The target is the Replication protein A 70 kDa DNA-binding subunit B/D first OB fold domain-containing protein from Brassiceae.

Target sequence: MAFYNKLSEVSAVSYPRLVAWRFRVKLHRIFSFHSYVTNSGSYYTYVLADEDGYKMEMTVYGDYENFKGFEEEEEKWVEIFRVKVDRSGPGFQAVNSPFKLIGTRDTQVRLINPPVNDRVFIDFKNIHAIPHMSSKERNHPIDTMGVVFNTEARFDLATPMMVFYIRDNIQIKCVATGEQAYAFWDGLEKMGRGQVIVALKMWRIRKHWNCSGPDDLSLETEGEISDFRFNPRLSEVEHFRQSLLNSDPYVKKYGVESLV

Starting minibinder: GREAQRRAIRELARFLEEVIARTGNGARMSRRNFREWRRLAQRLVAASPPEEQQRIIHSLDMNYIRNPYQGSVDFLRYLLQQ

The two are predicted to dock like this:
């Protein structure tokens, strides 16, 4: 009987070894980077999520044939066999884990069908839960969703910005910067009139000190790591949409006004 | 060896701390400062054990992208304590 290992099985005993574990994971987010130290790249980091929702990043430091084409397979499920384990440092971490993975020339990757229990593996934080997250939890990018409203483009700044708000029963300010500011504006302009729900993937929580009151919180893009999708076809988004409709006709009306 | 790596860590951290003192923690790195950062980063990598080099390169790159001064200093202090 073939079994898949869980990402949670990665431990200090595994570091720094090439381990013959077999994982079944979703390619939750894929982003590239250029190495400024070596002046080389592009390299890819894959944010992996297993069927329990446990996440771990895997980076591939080369243009290896065994990974060719997988940078295009975001949201697909893969089997990954044989990876090297590395320790996460105290600096930037895309995922809240003490360990990360390195894909090597010995790694085997193949597309698979989603697990039979194809559950929602994206842990979308409710907007109202974000202020109650611990400071440790807020040090990592999060996924969330909400109805878009009160948008403002600030493209004349040194760093272009798209400011907007998302809401369910409460609201939070969001800022897309750089190329993502333009992408957000372009994407939103293509939406028709009506309620627009945005799913935000891998967004940074920012805290602004208020001298006379509670700290203000906002969500900001974390460079190329962050993603967003308007009105995505996900069961989570449909559940969210239904929850808005169930509570109050005014909520339905107010949500429609988010684009106007 | 280890002592060479520790010297390289301290040298890069000192450089970054001096940049913070002159310009603050939010400024984009000038081309001159970037060249010096890269030189010192490459020296640190070369002085590091081969099995650690990829991790160090990755951490330096990601901190350069996200938080090039204080984030990099924090990583270097962590590395120095290992």
């Amino acid at each position: 009987m073939a079994f898949y290992n869980k990402l949670s099985e990665v431990s200090a005993v595994s570091y720094p070894r090439l381990v013959a574990w077999r994982f079944r994971v979703k390619l939750h987010r894929i982003f590239s980077f250029h190495s400024y130290v070596t002046n080389s790249g592009s390299y890819y980091t894959y944010v992996l999520a297993d069927e329990d929702g446990y996440k771990m990043e895997m980076t591939v430091y080369g243009d290896y044939e065994n990974f060719k084409g997988f940078e295009e397979e975001e949201e697909k499920w893969v089997e990954i066999f044989r990876v090297k384990v590395d320790r996460s440092g105290p600096g930037f971490q895309a995922v809240n884990s003490p360990f990360k993975l390195i894909g090597t020339r010995d790694t085997q990757v193949r597309l698979i069908n989603p697990p039979v229990n194809d559950r929602v593996f994206i842990d979308f934080k409710n907007i109202h839960a974000i202020p109650h997250m611990s400071s440790k939890e807020r040090n990592h990018p999060i996924d969330t969703m909400g109805v878009v409203f009160n948008t403002e483009a600030r493209f004349d700044l040194a760093t272009p910005m798209m400011v907007f708000y998302i809401r369910d029963n409460i609201q939070i300010k969001c800022v897309a910067t750089g190329e993502q500011a333009y992408a957000f504006w372009d994407g939103l302009e293509k939406m028709g009139r009506g309620q627009v729900i945005v799913a935000l993937k891998m967004w940074r929580i920012r805290k602004h000190w208020n001298c006379s009151g509670p700290d203000d919180l906002s969500l900001e893009t974390e460079g190329e790591i962050s993603d967003f999708r308007f009105n995505p076809r996900l069961s989570e988004v449909e559940h969210f949409r239904q929850s808005l409709l169930n509570s109050d006709p005014y909520v339905k009306k107010y949500g429609v006004e988010s684009l106007v | 060896g280890r002592e060479a790596q520790r010297r390289a860590i301290r040298e890069l951290a000192r450089f970054l701390e001096e940049v913070i003192a002159r310009t603050g923690n939010g400024a984009r790195m000038s081309r001159r400062n970037f060249r010096e950062w890269r030189r010192l980063a490459q020296r640190l990598v070369a002085a590091s054990p081969p099995e650690e080099q990829q991790r160090i390169i990755h951490s330096l790159d990601m901190n350069y992208i996200r938080n090039p001064y204080q984030g990099s200093v924090d990583f270097l202090r962590y590395l120095l304590q290992q």

All structures and binding outcomes here come from computation, not measurement.

## Variant 1

What happens when I57→Y + D61→Y puts two tyrosines on the binder's helix 3?

Predicted affinity falls, so the starting sequence remains the working design. Binder I57 rests against target V37 and T38, while D61 hydrogen-bonds to target S35 and the backbone of Y36 and V37. Bulky rings may not fit this loop, though the variant cannot be placed reliably.

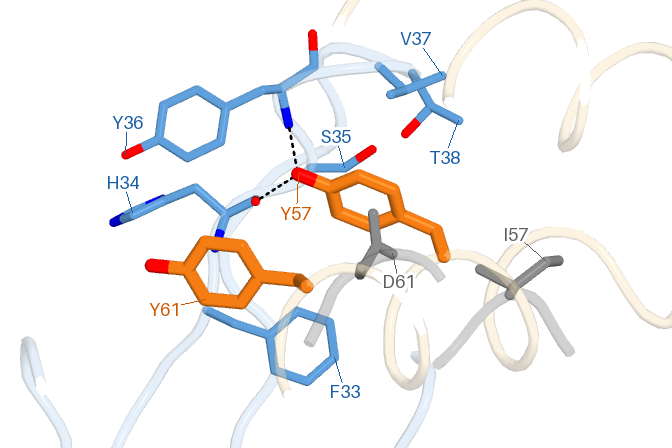
I57→Y + D61→Y near target S35 to T38, with old side chains gray, new ones orange and target residues blue. In every panel, a dashed line is a polar contact in that particular model; only those that persist from model to model count as bonds in the text.

## Variant 2

How does the binder fare with R38→M + I65→A?

It scores about level with the working design, which stays. Position 38, on helix 2, only grazes target Y36 with either side chain. Alanine gives up I65's packing against that ring, suggesting this contact contributes little.

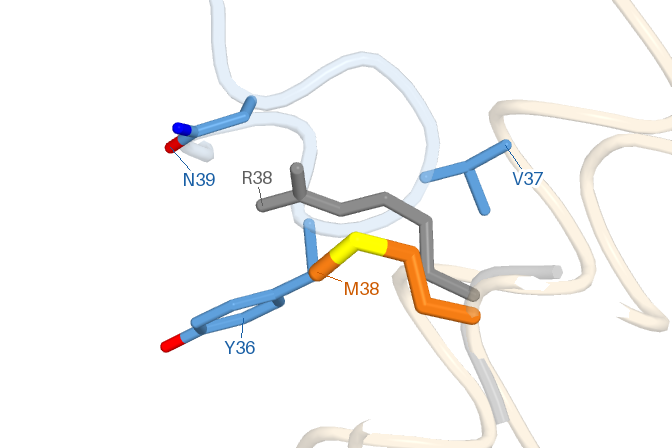
R38→M beside target Y36, V37 and N39.

## Variant 3

What does removing two charges with R38→Y + D61→V do?

Computed binding goes down, and the pair is dropped. No dependable pose emerges, but valine's side chain cannot make D61's hydrogen bonds to the target loop. That is a plausible cause, since binder R38 hardly reaches the target.

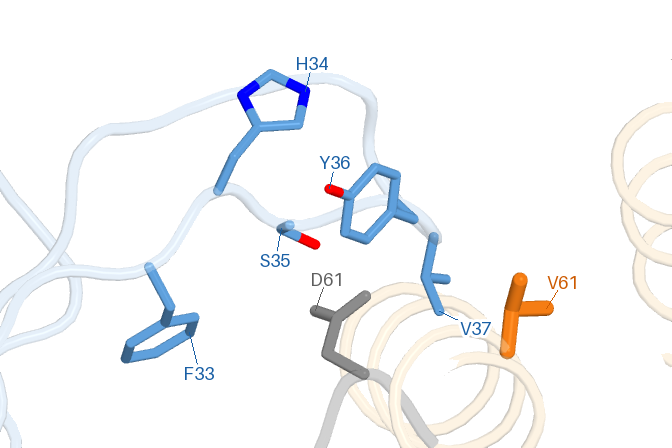
D61→V, overlaid on the earlier pose, near target S35, Y36 and V37.

## Variant 4

Do the conservative substitutions E51→D + I57→L matter?

Predicted affinity is essentially unchanged, and neither is kept. Leucine covers target V37 and T38 as isoleucine does, although binder L60 slips off V37. Binder position 51 has only a glancing contact with target K84 to lose.

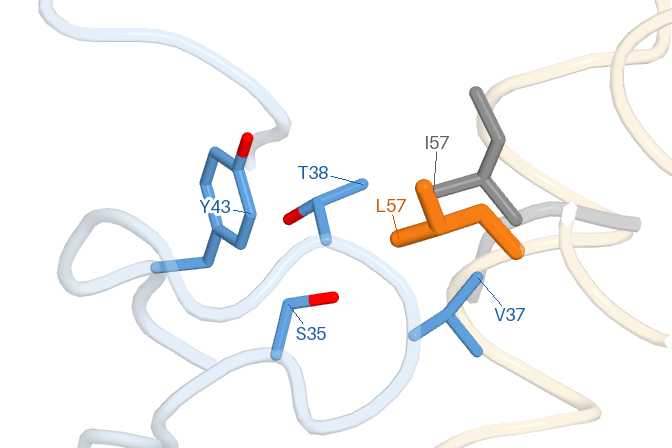
I57→L beside target V37 and T38.

## Variant 5

What comes of R38→Q + Y64→F, both near target Y36?

The variant is predicted to bind more tightly and becomes the working design. Glutamine hydrogen-bonds to the backbone of target Y36, where arginine only brushes past. Phenylalanine keeps the packing on Y36 without a hydroxyl. The new bond may explain the gain, but neither substitution is tested alone.

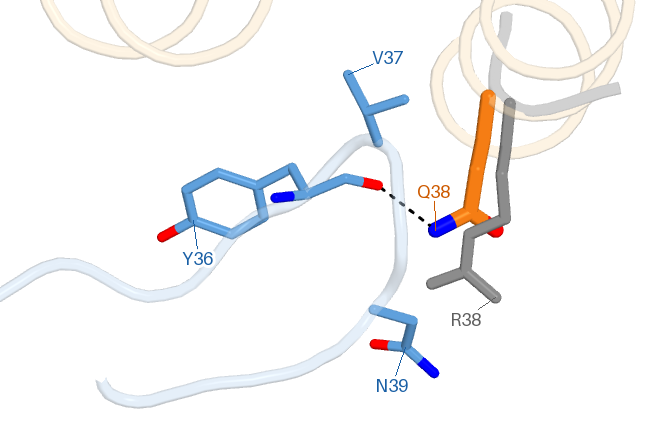
R38→Q near target Y36, V37 and N39.

## Variant 6

How does helix 3 respond to H58→Y + N63→D?

Predicted affinity rises sharply, and both are carried forward. Tyrosine keeps histidine's contact with target F33, and trades target Y61 for packing on F92 and hydrogen bonds to T45 and E57. Its longer reach may outweigh the loss of binder N63's bond to the target F92 backbone.

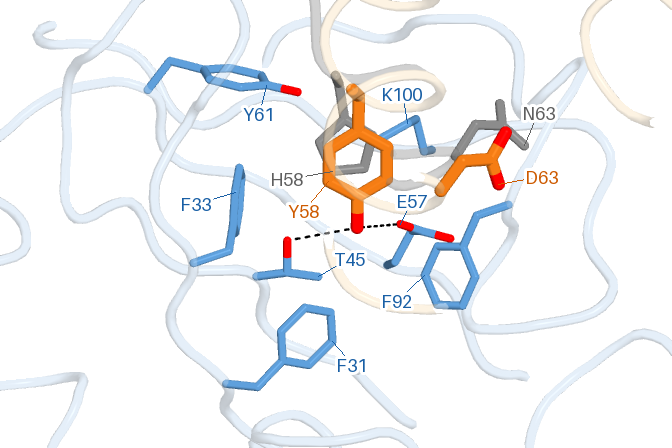
H58→Y + N63→D among target F33, T45, E57, Y61 and F92.

## Variant 7

What is the effect of I65→L + Y78→S?

Computed binding holds roughly steady, and the working design stands. Leucine loosens the contact with target Y36, and serine, on helix 4, loses tyrosine's contact with target P90. Packing on target V37 and F92 also thins, apparently at little cost.

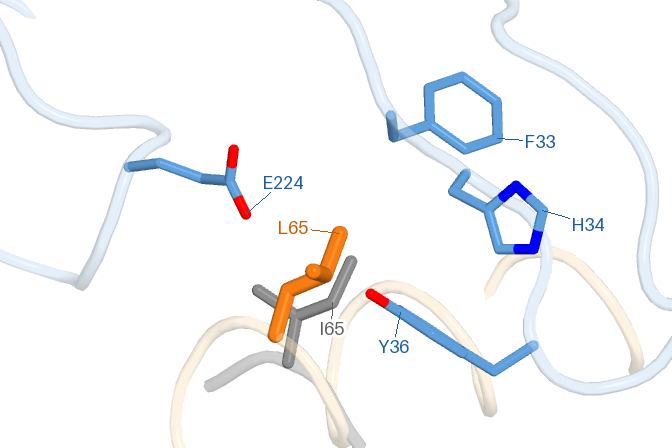
I65→L near target F33, Y36 and E224.

## Variant 8

What if R55→A + F75→S shortens two large side chains?

The variant scores below the working design and is set aside. Alanine removes the salt bridge to target D86, while serine gives up phenylalanine's packing on target P90 and G91. Helix 2 also loses some contact with target V37. Any of these losses could contribute.

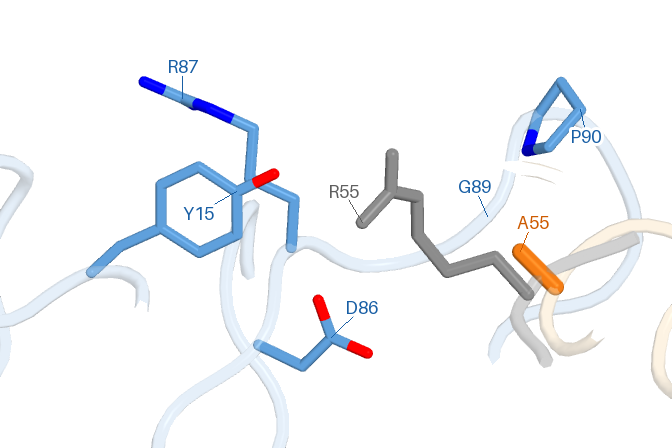
R55→A near target D86, R87 and G89.

## Variant 9

How does L60→F + D61→S suit the loop around target V37?

The pair is computed to be unfavorable and is not kept. Phenylalanine still meets V37. Serine retains the bond to the target Y36 backbone but not those to S35 and V37, suggesting a hydroxyl cannot replace the carboxylate. Binder R66 also loses packing on target F92 and E222.

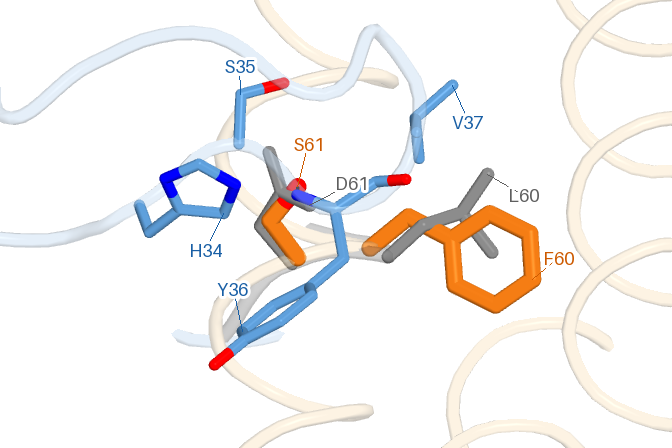
L60→F + D61→S beside target S35, Y36 and V37.

## Variant 10

Where does W37→F + M62→Q leave the design?

Predicted affinity falls steeply, so both are discarded. On helix 2, the smaller ring loses tryptophan's hold on target Y36 and V37. Polar glutamine keeps methionine's contact with target F92 but not F33. Reduced hydrophobic packing is a likely cause, perhaps compounded by binder R66 losing its salt bridge to target E222.

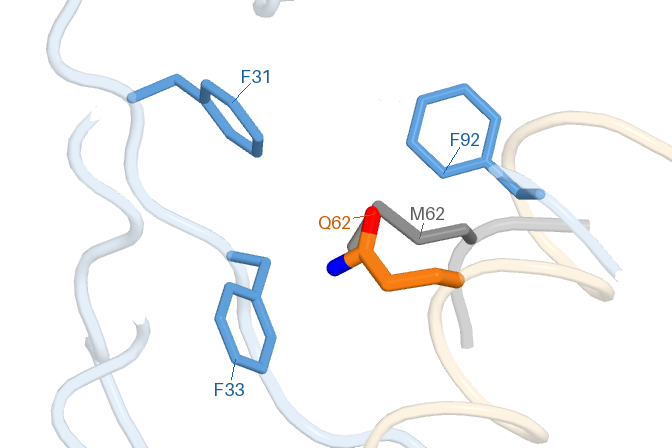
M62→Q beside target F31, F33 and F92.

## Variant 11

What follows from Q54→M + S59→D on helix 3?

This variant is predicted to bind far more weakly and is dropped. Methionine lies against target Y61 as glutamine does, and position 59 still only skims the target loop from G89 to F92. The contacts do not explain the decline, though a charge beside that uncharged loop may be costly.

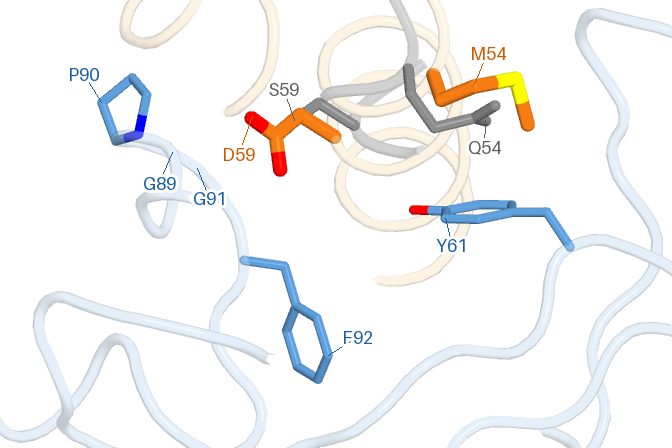
Q54→M + S59→D near target Y61 and G89 to F92.

## Variant 12

How does Q54→E + I65→A compare?

It scores far below the working design, which stays. Glutamate leaves target Y61 and sits near the like charge of target D86, while alanine again loses target Y36. Since I65→A is tolerated in variant 2, repulsion is the likelier cause.

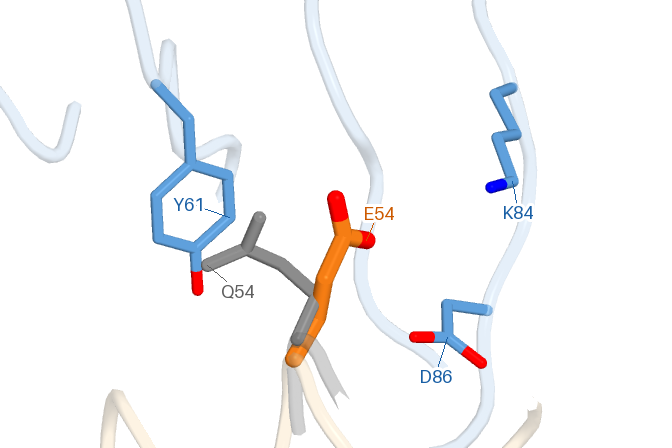
Q54→E near target Y61, K84 and D86.

## Variant 13

What do the aliphatic substitutions R55→L + L60→V bring?

Computed binding goes down, and neither is adopted. Valine preserves the contact with target V37, but leucine at 55 reaches only target G89 and cannot pair with D86. The missing salt bridge probably matters, as may binder R66 now lying near positively charged target R204.

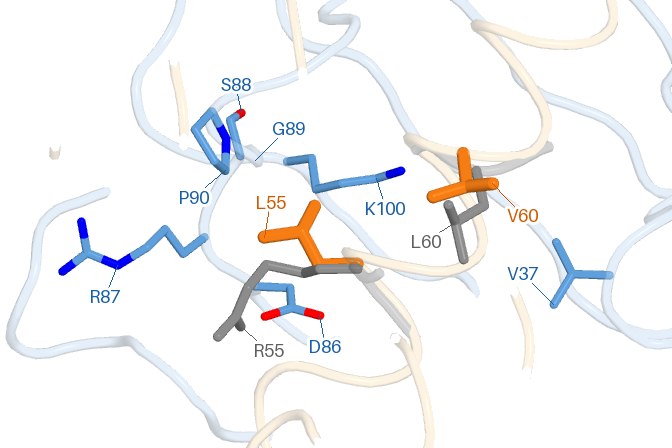
R55→L + L60→V near target V37, D86 and G89.

## Variant 14

Does S59→Q + L79→V shift the prediction?

Predicted affinity falls a long way, and the pair is rejected. Glutamine gains a hydrogen bond to the target F92 backbone, but binder Y58 comes off that residue, and valine on helix 4 loses leucine's contact with target P90. With variant 11, this hints that position 59 suits a small, neutral residue.

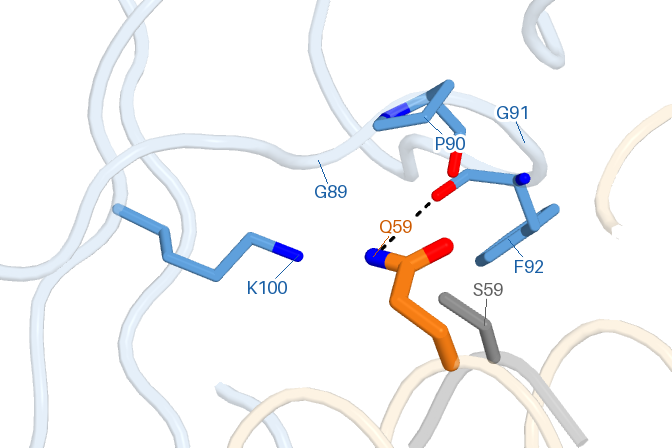
S59→Q beside target G89, P90, G91 and F92.

## Variant 15

What happens with Y58→H + R66→W, which restores the original histidine?

Computed binding goes up, making this the working design. Tryptophan forgoes arginine's salt bridge to target E222 but spreads across target F92, P141, R204, E222 and I225. It also hydrogen-bonds to the target N139 backbone and, through its own backbone, to R204. Histidine gives up tyrosine's contacts and settles against target T59 and Y61. The broad indole packing plausibly drives the gain, though it is not isolated.

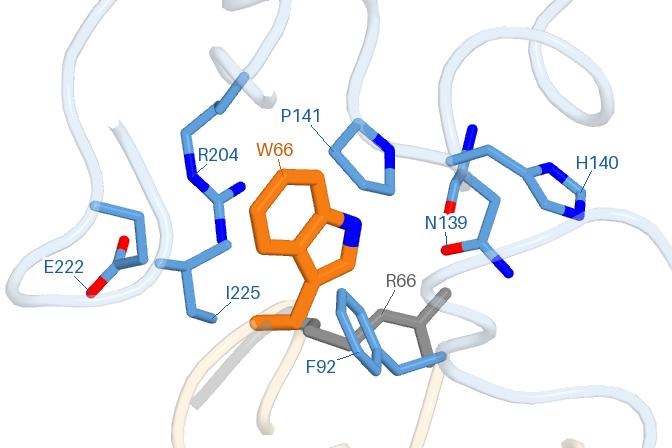
R66→W, with the old binder overlaid on the new pose, among target F92, N139, P141, R204, E222 and I225.

## Variant 16

What results from changing charges with R55→D + W66→R?

The pair is computed to be strongly unfavorable, so R55 and W66 stay. Aspartate forms a salt bridge with target K100 but lies near negative D86. Arginine regains its bridge to target E222 while losing tryptophan's wider packing. Repulsion and lost packing seem to outweigh both new ion pairs.

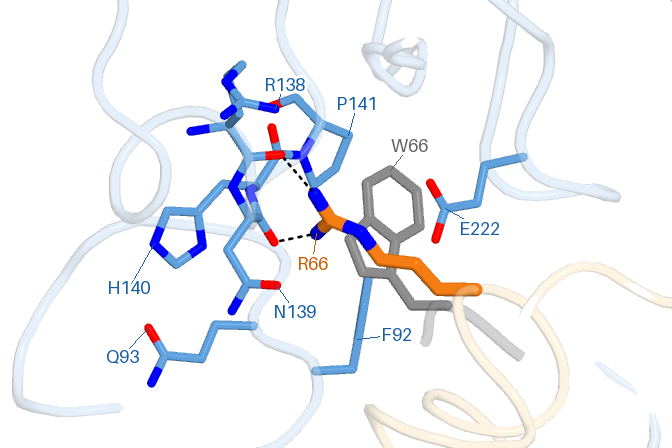
W66→R near target F92, N139, P141 and E222.

## Variant 17

How does I57→T + Y78→M play out?

The variant is predicted to bind more weakly and is not retained. Methionine maintains the contact with target P90. Smaller, more polar threonine keeps target V37 but loses T38 and Y61, and binder D61 no longer bonds to target Y61. Position 57 may need a fuller aliphatic side chain.

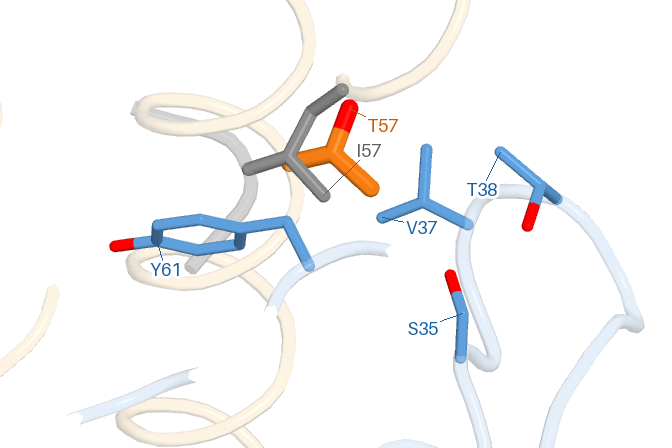
I57→T near target V37, T38 and Y61.

## What the target asks of a binder

The best design carries R38→Q + N63→D + Y64→F + R66→W and is predicted to bind far more tightly than the start.

Final sequence: GREAQRRAIRELARFLEEVIARTGNGARMSRRNFREWQRLAQRLVAASPPEEQQRIIHSLDMDFIWNPYQGSVDFLRYLLQQ

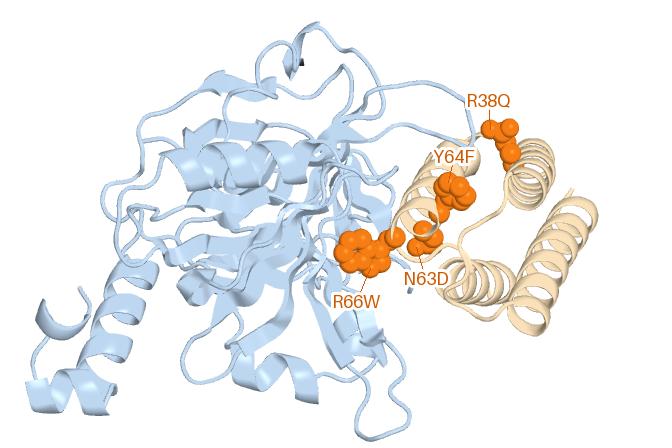
The final complex, with the target pale blue, the binder pale orange and side chains that differ from the start as orange spheres.

The substitutions come in pairs, so single-position preferences are inferences. Along the target loop from S35 to T38, the predictions favor hydrogen bonding from binder D61 and Q38, surrounded by aromatic W37 and F64 and by isoleucine or leucine at 57. They also favor methionine at 62 against target F33 and F92, tryptophan at 66 among target F92, P141 and I225, and positive R55 near target D86. Binder position 58 accommodates histidine or tyrosine, while 65 and 78 appear more forgiving.

The predictions argue against replacing binder D61, placing acidic residues at 54 or 55, enlarging or charging S59, and shrinking the hydrophobic side chains at 37 and 57.